User: The target is carboxymuconolactone decarboxylase from Mycobacterium.

Target sequence: MCALESVDLMNQHMYAALASGDITYEELLEFVLHFAVYCGWPRASEAEGAARNEWVRLAEERGEEVPPRPELPTESLGPTDHDVRLDEGEKCFVDVNLLPAPPRDSPYFQAGILAFVFGHLWQRPNLGRRERRLITVAAVGVSGALGPIYSHVGSALESGDISRSEMNEVILQFSAYSGFPKGRVLQTAADQSWQRIAAAMPTANAKGV

Starting minibinder: GKLTFEEAQKKTQEFIEEMKAIAASNGGDEKKRDKNMKKKAKLFKKFLEEVFLPQGGLTKKDLYILNMVLFLLDVLGN

The predicted pose of the binder on its target:
């Protein structure tokens, strides 16, 4: 499909989301940033433009003034001290992934994973950790990368941010878009994580004393 | 009513294919294409709400976030 046709489809989807009132413009813009990190900047640039255009169009169709662009607080950029940002990135990495933070020994780990992704992106306002997990699980599920699939599905369940019943609904919606084979991979990952969680539960509750 | 897993997948793909066909149609008449697309997108949103919200747990916001990422990956990846 050509880029113009893809933009038209994206515009209409953004319109529907904003028109429902279930997601705000600021949340939608933060979604675009998270999407860019996990799915690619070129696609995200089109999505950012679409979000802006449909926000304006919705106001115009309702006979409302075009709202002013949001002011973005500089506090949302996080710490300016590099060592502080890396330390916060390590803590966020552990909290999100439930794994030891990687060493700072490559540009991928130092600048990407620790300074930007976990030292900034995952700590930004307007989307919480739960919403960011939903984007990330869907993105890795489409990618087919088994390591990231198991780690992100697993940490979503093990953290409690997404329950087992909620993850089942995620997998159902995912499968409706991406197909039964890819959905089954996510289901296998979720089942394995749940087995580990269930095995770690104390048996005292099962005995009923 | 209730749909099976396969029925939900089939209907989702039919909506996506219809929206792709609308995007490719009308020989450059943007206003007509825009109107048809908005109508189809509204029906798709209603379908998602009827199929997925009754499952419990996920909120409407959760559903739209998932739908947006999956739709963008499907549409923009092709």
């Amino acid at each position: 499909m050509c880029a113009l046709e893809s933009v038209d489809l994206m515009n209409q989807h953004m319109y529907a989301a904003l028109a429902s009132g279930d997601i705000t413009y600021e949340e939608l813009l933060e979604f675009v940033l998270h999407f860019a990190v996990y799915c690619g900047w070129p696609r995200a640039s089109e999505a950012e433009g679409a979000a802006r255009n449909e926000w304006v169009r919705l106001a115009e169709e309702r006979g409302e003034e075009v709202p002013p662009r949001p002011e973005l607080p500089t506090e949302s950029l996080g710490p300016t001290d590099h060592d502080v940002r890396l330390d916060e990135g390590e803590k966020c990495f552990v909290d999100v992934n439930l794994l030891p933070a990687p060493p700072r020994d490559s540009p991928y780990f130092q600048a990407g994973i620790l300074a930007f992704v976990f030292g900034h992106l995952w700590q930004r306002p307007n989307l919480g950790r739960r919403e960011r997990r939903l984007i990330t699980v869907a993105a890795v599920g489409v990618s087919g990368a088994l390591g990231p699939i198991y780690s992100h599905v697993g940490s979503a369940l093990e953290s409690g941010d997404i329950s087992r019943s909620e993850m089942n609904e995620v997998i159902l919606q995912f499968s409706a878009y991406s197909g039964f084979p890819k959905g089954r991979v996510l289901q296998t990952a979720a089942d394995q994580s749940w087995q580990r969680i269930a095995a770690a539960m104390p048996t005292a509750n099962a005995k009923g004393v | 009513g209730k749909l099976t897993f396969e029925e939900a997948q089939k209907k989702t793909q039919e909506f996506i294919e219809e929206m792709k066909a609308i995007a490719a149609s009308n020989g450059g008449d943007e206003k007509k294409r825009d109107k048809n697309m908005k109508k189809k997108a509204k029906l798709f949103k209603k379908f998602l709400e009827e199929v997925f919200l009754p499952q419990g747990g996920l909120t409407k916001k959760d559903l739209y976030i998932l739908n947006m990422v999956l739709f963008l990956l499907d549409v923009l990846g092709n």

All structures and binding effects here are computed rather than measured.

Does L76V confer improved recognition of the target?

Reply: No; predicted recognition is about the same. Binder Leu76, at the end of helix 3, lies against target Ser6, Met10 and Arg43, with a backbone hydrogen bond to Arg43. The shorter valine trades these for target Met1, which suggests the original contacts are dispensable. The starting design remains the incumbent.

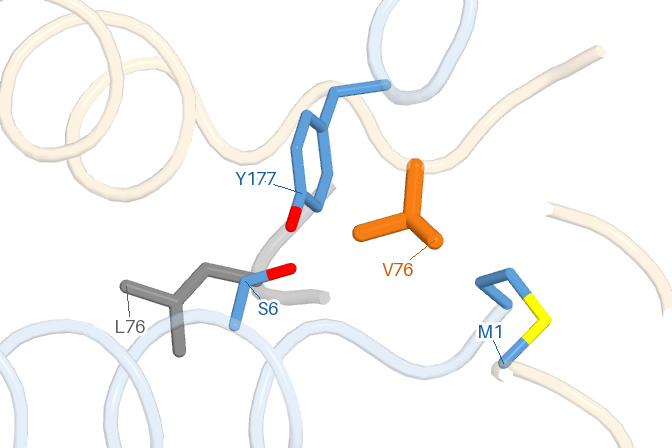
L76V near target Met1, Ser6 and Tyr177, with the old binder overlaid on the new pose, the old side chain gray, the new one orange and target residues blue. Each close-up shows one of several predicted models, with close polar atoms joined by dashes; the text follows the consensus of the predictions, so the two can differ.

User: Should I expect Q13V/L58A to leave binding intact, or change it?

Reply: Expect it to stay intact. Binder position 13 loses its hydrogen bond to the backbone of target Tyr177, and loop position 58 loses its packing against target Glu166, Glu169 and Val170. New contacts from helix 3 may compensate. Neither substitution is kept.

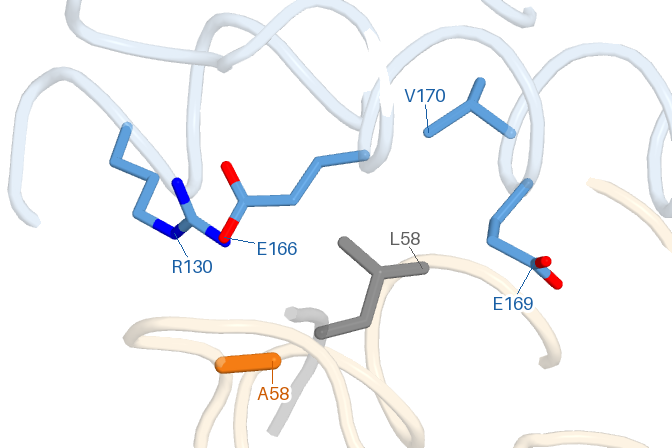
L58A with target Arg130, Glu166, Glu169 and Val170.

User: Before I put Q9I on the order sheet, does it hurt binding?

Reply: No, it is predicted to be essentially neutral. In helix 1, binder Gln9 touches target Ala176, and isoleucine also reaches Leu172 and Phe180. The wider hydrophobic contact brings no clear benefit, so the incumbent stands.

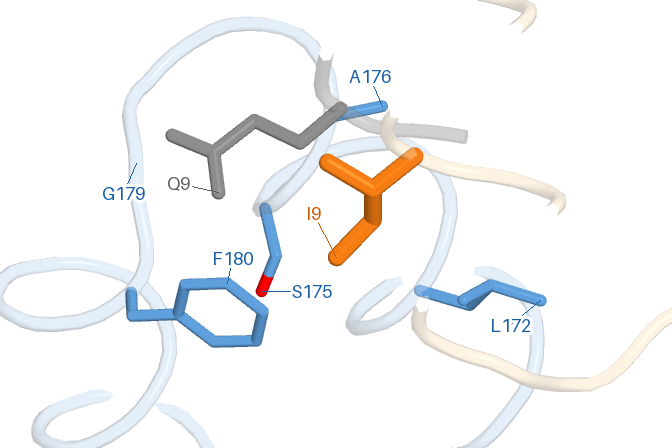
Q9I with target Leu172, Ser175, Ala176, Gly179 and Phe180.

User: Does D74P improve recognition?

Reply: No; modelled recognition hardly changes. Binder Asp74, in helix 3, only grazes target Tyr177, and proline makes no lasting contact. The pose shifts, moving binder Phe5 from target Leu172 and Ser175 to Ile171, Gly183 and Arg184. Proline is not carried forward.

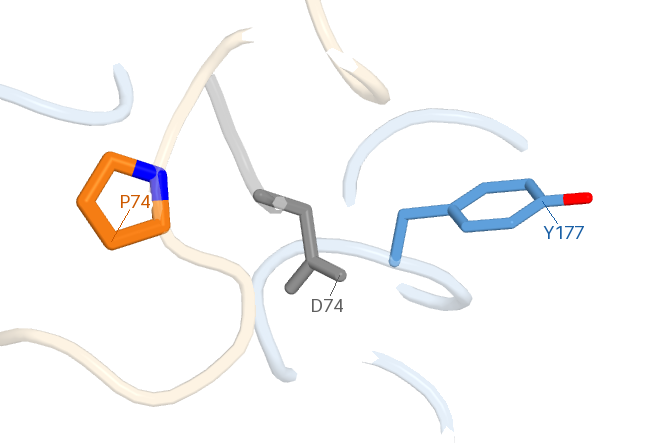
D74P with target Tyr177.

User: Would I65P/L72F leave binding intact, or change it?

Reply: Change it, much for the worse, in the prediction. In the incumbent's helix 3, Ile65 meets target Glu131 and Ile135, while Leu72 meets target Met10, Phe31 and Phe35. This design cannot be placed reliably, so its contacts are unknown. Proline may disrupt the helix, or phenylalanine may crowd its site, but their effects cannot be separated. Both are dropped.

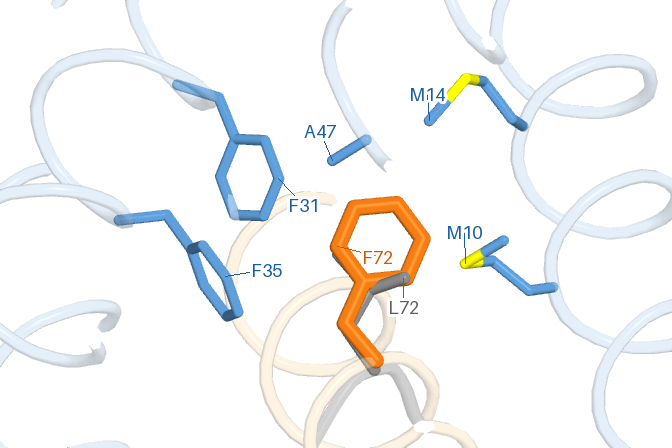
L72F with target Met10, Met14, Phe31, Phe35 and Ala47.

User: Before I order L58K, does it hurt binding?

Reply: No, the computed effect is essentially neutral. Lysine might seem suited to target Glu166 and Glu169, but it only brushes them, whereas binder Leu58 rests against both and against target Val170. The incumbent stays.

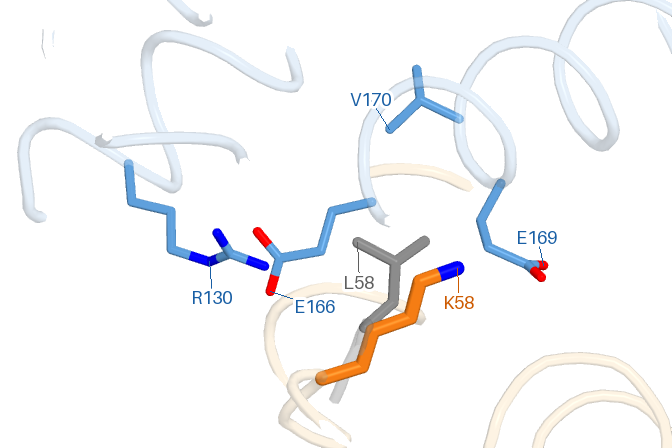
L58K with target Arg130, Glu166, Glu169 and Val170.

User: Does Q9T confer better recognition?

Reply: No; predicted recognition is unaffected. Threonine touches target Ala176, as glutamine does. With isoleucine also neutral, binder position 9 appears tolerant of both polar and nonpolar side chains. Glutamine remains.

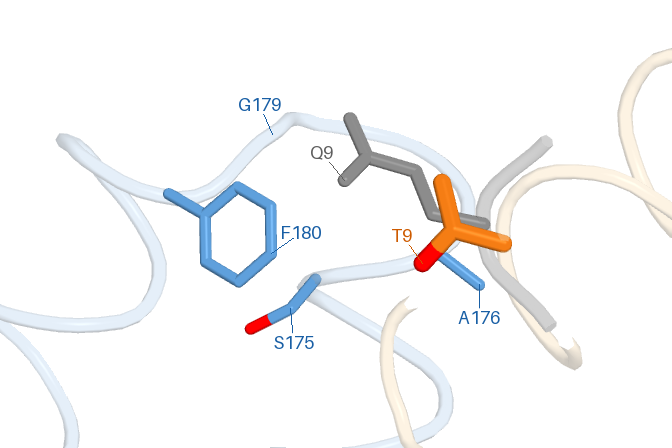
Q9T with target Ser175, Ala176, Gly179 and Phe180.

User: Should I expect L72M to preserve binding, or change it?

Reply: Expect binding to be preserved. Methionine keeps binder Leu72's contacts with target Met10, Phe31 and Phe35 and adds Ala47. A flexible hydrophobic chain seems to suit this patch about as well as leucine, which stays.

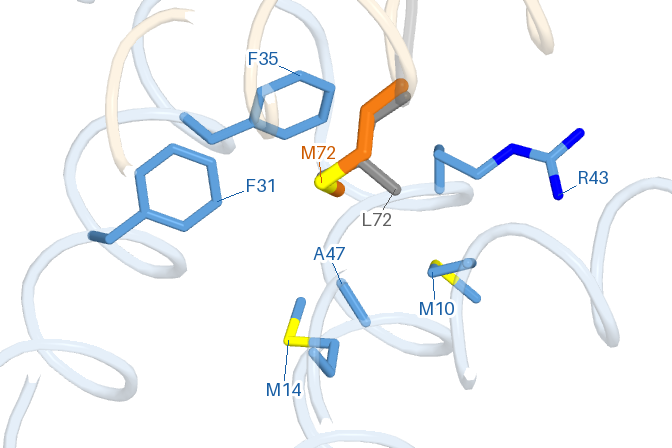
L72M with target Met10, Met14, Phe31, Phe35, Arg43 and Ala47.

User: Before G57K goes on the order sheet, does it hurt binding?

Reply: No, it is modelled as roughly neutral. Gly57, in the binder's loop, scarcely reaches the target. Lysine lies along target Ser165, Glu166 and Glu169, but forms no salt bridge despite the complementary charge. It is not kept.

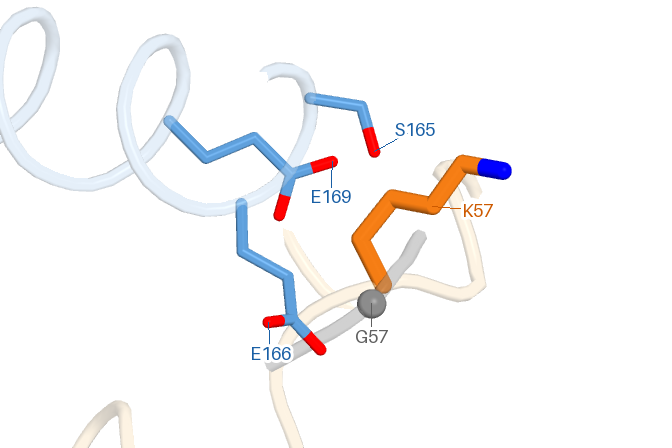
G57K with target Ser165, Glu166 and Glu169.

User: Does L66V confer improved recognition?

Reply: Yes, predicted recognition improves. Binder Leu66, in helix 3, contacts target Val170 and Gln173, and valine keeps both while adding Leu134. Farther away, binder Met37 trades target Leu9 for Asn11 and Tyr15, so the smaller side chain may let the binder settle differently. This design becomes the incumbent.

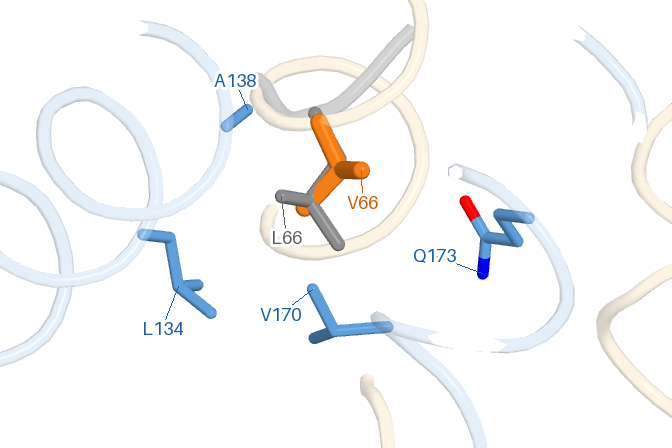
L66V with target Leu134, Ala138, Val170 and Gln173.

User: Should N67S leave binding intact, or change it?

Reply: Leave it intact, by the prediction. Binder Asn67, in helix 3, hydrogen-bonds to target Gln173 and Tyr177. Serine retains the Tyr177 bond, and a new backbone hydrogen bond between binder Leu63 and target Gln173 may offset the loss. The incumbent keeps asparagine.

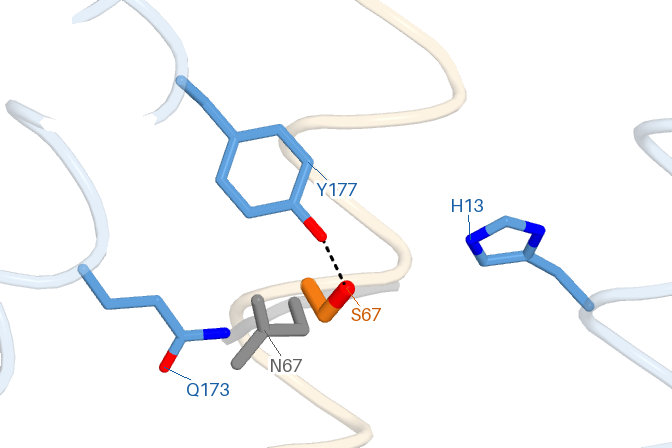
N67S with target His13, Gln173 and Tyr177.

User: Before I order D74V, tell me: does it hurt binding?

Reply: No, it is predicted to help greatly. The incumbent's Asp74 has no stable target contact, whereas valine nestles against target Val142 and Tyr177. Proline also removes the charge but gains nothing in the earlier design, so the benefit plausibly involves this hydrophobic packing. D74V joins L66V in the incumbent.

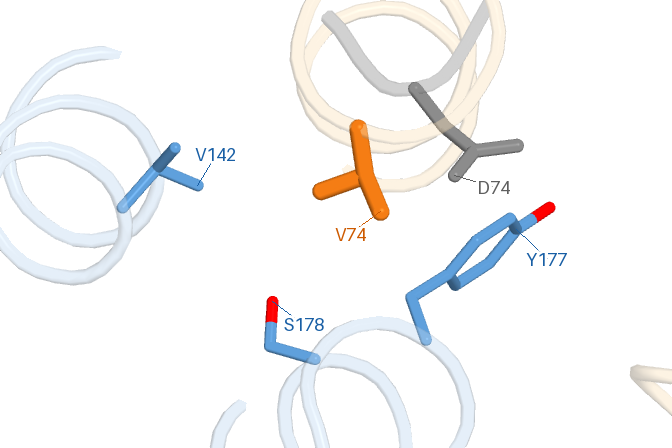
D74V with target Val142, Tyr177 and Ser178.

User: Does L73V improve recognition?

Reply: No, computed recognition worsens. Binder Leu73, in helix 3, sits among target Phe35, Cys39, Ala139 and Val142. Valine loses Ala139, probably because it is too short to fill this hydrophobic pocket. Leucine stays.

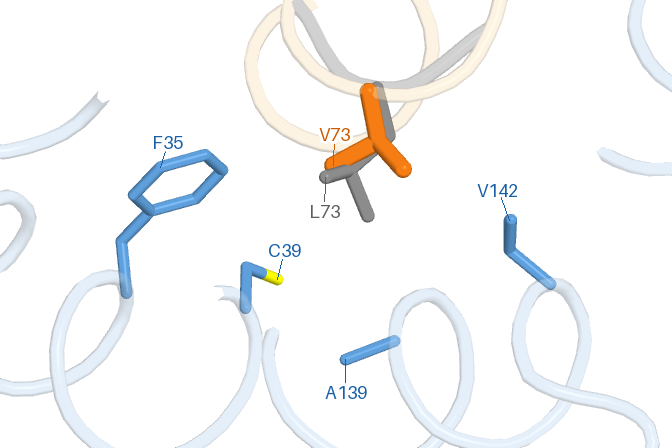
L73V with target Phe35, Cys39, Ala139 and Val142.

User: Should I expect I16E/K40A to leave binding intact, or change it?

Reply: Expect a change for the better. In helix 1, binder Glu16 keeps isoleucine's packing against target Tyr177 and adds hydrogen bonds to it and to target His13. In helix 2, binder Ala40 still touches target Gln12 but gives up lysine's salt bridge to Asp8 and contact with Leu9. The new hydrogen bonds may explain the gain, although neither substitution is tested alone. Both enter the incumbent.

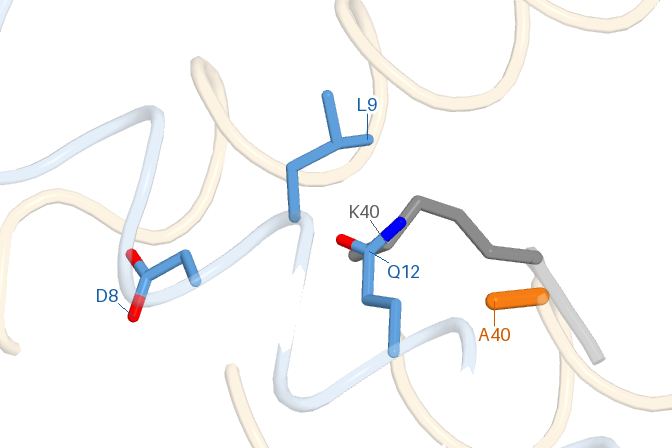
K40A with target Asp8, Leu9 and Gln12.

User: Before I put V66L on the order sheet, does it hurt binding?

Reply: No, the reversal is predicted to be essentially neutral. Leucine keeps valine's contacts with target Leu134 and Gln173 and adds Val170. Valine's earlier advantage may depend on the surrounding sequence; the contacts do not settle why. The incumbent retains Val66.

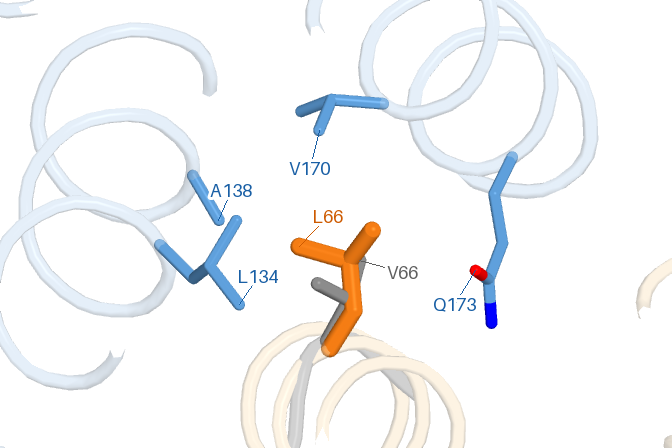
V66L with target Leu134, Ala138, Val170 and Gln173.

User: Does G57S/V66L confer improved recognition?

Reply: No; modelled recognition is about the same. Where glycine makes only glancing contact, binder Ser57 hydrogen-bonds to target Ser165 and Glu169, and binder Leu66 again adds target Val170. The loop's new bonds may merely replace bonds to water. The incumbent is unchanged.

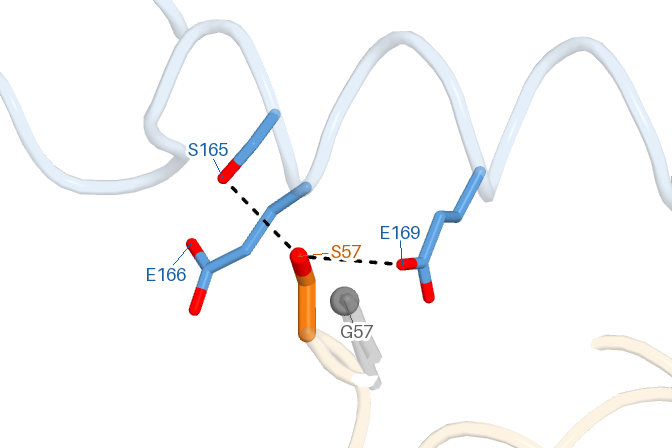
G57S with target Ser165, Glu166 and Glu169.

User: Which design is best overall?

Reply: The one carrying I16E/K40A/L66V/D74V. Its predicted binding is far better than the starting design's, and its interface is modelled with confidence.

Its sequence is: GKLTFEEAQKKTQEFEEEMKAIAASNGGDEKKRDKNMKKAAKLFKKFLEEVFLPQGGLTKKDLYIVNMVLFLLVVLGN

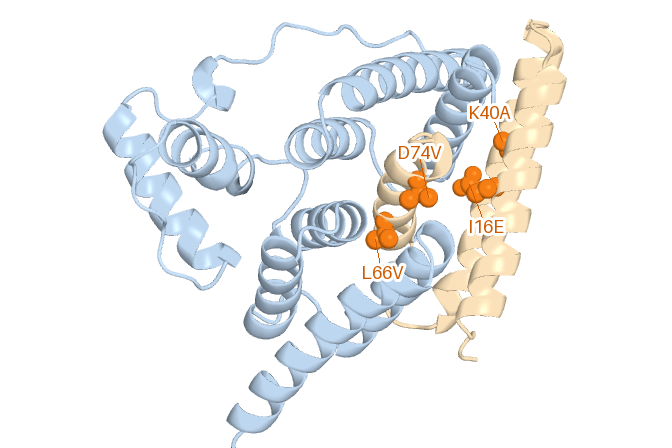
The final complex, with the target pale blue, the binder pale orange and side chains that differ from the start as orange spheres.

User: What does this target want from a binder?

Reply: The predictions favor a hydrophobic face on helix 3, with binder Ile65, Met68, Val69, Leu72 and Leu73 covering the patch around target Phe31, Phe35 and Ile135. The clearest preferences are for leucine's reach at binder position 73 and a small hydrophobic side chain, valine, at 74 beside target Tyr177. Position 72 accepts leucine or methionine, 67 accepts asparagine or serine as a hydrogen-bond partner, and 66 takes valine or leucine in the final sequence.

They also favor binder Glu16, bonding to target His13 and Tyr177, together with Ala40. Binder positions 9, 13, 57, 58 and 76 tolerate the substitutions tried, and added contacts there bring no predicted gain. The things to avoid are shortening Leu73, leaving aspartate at 74, and combining proline at 65 with phenylalanine at 72.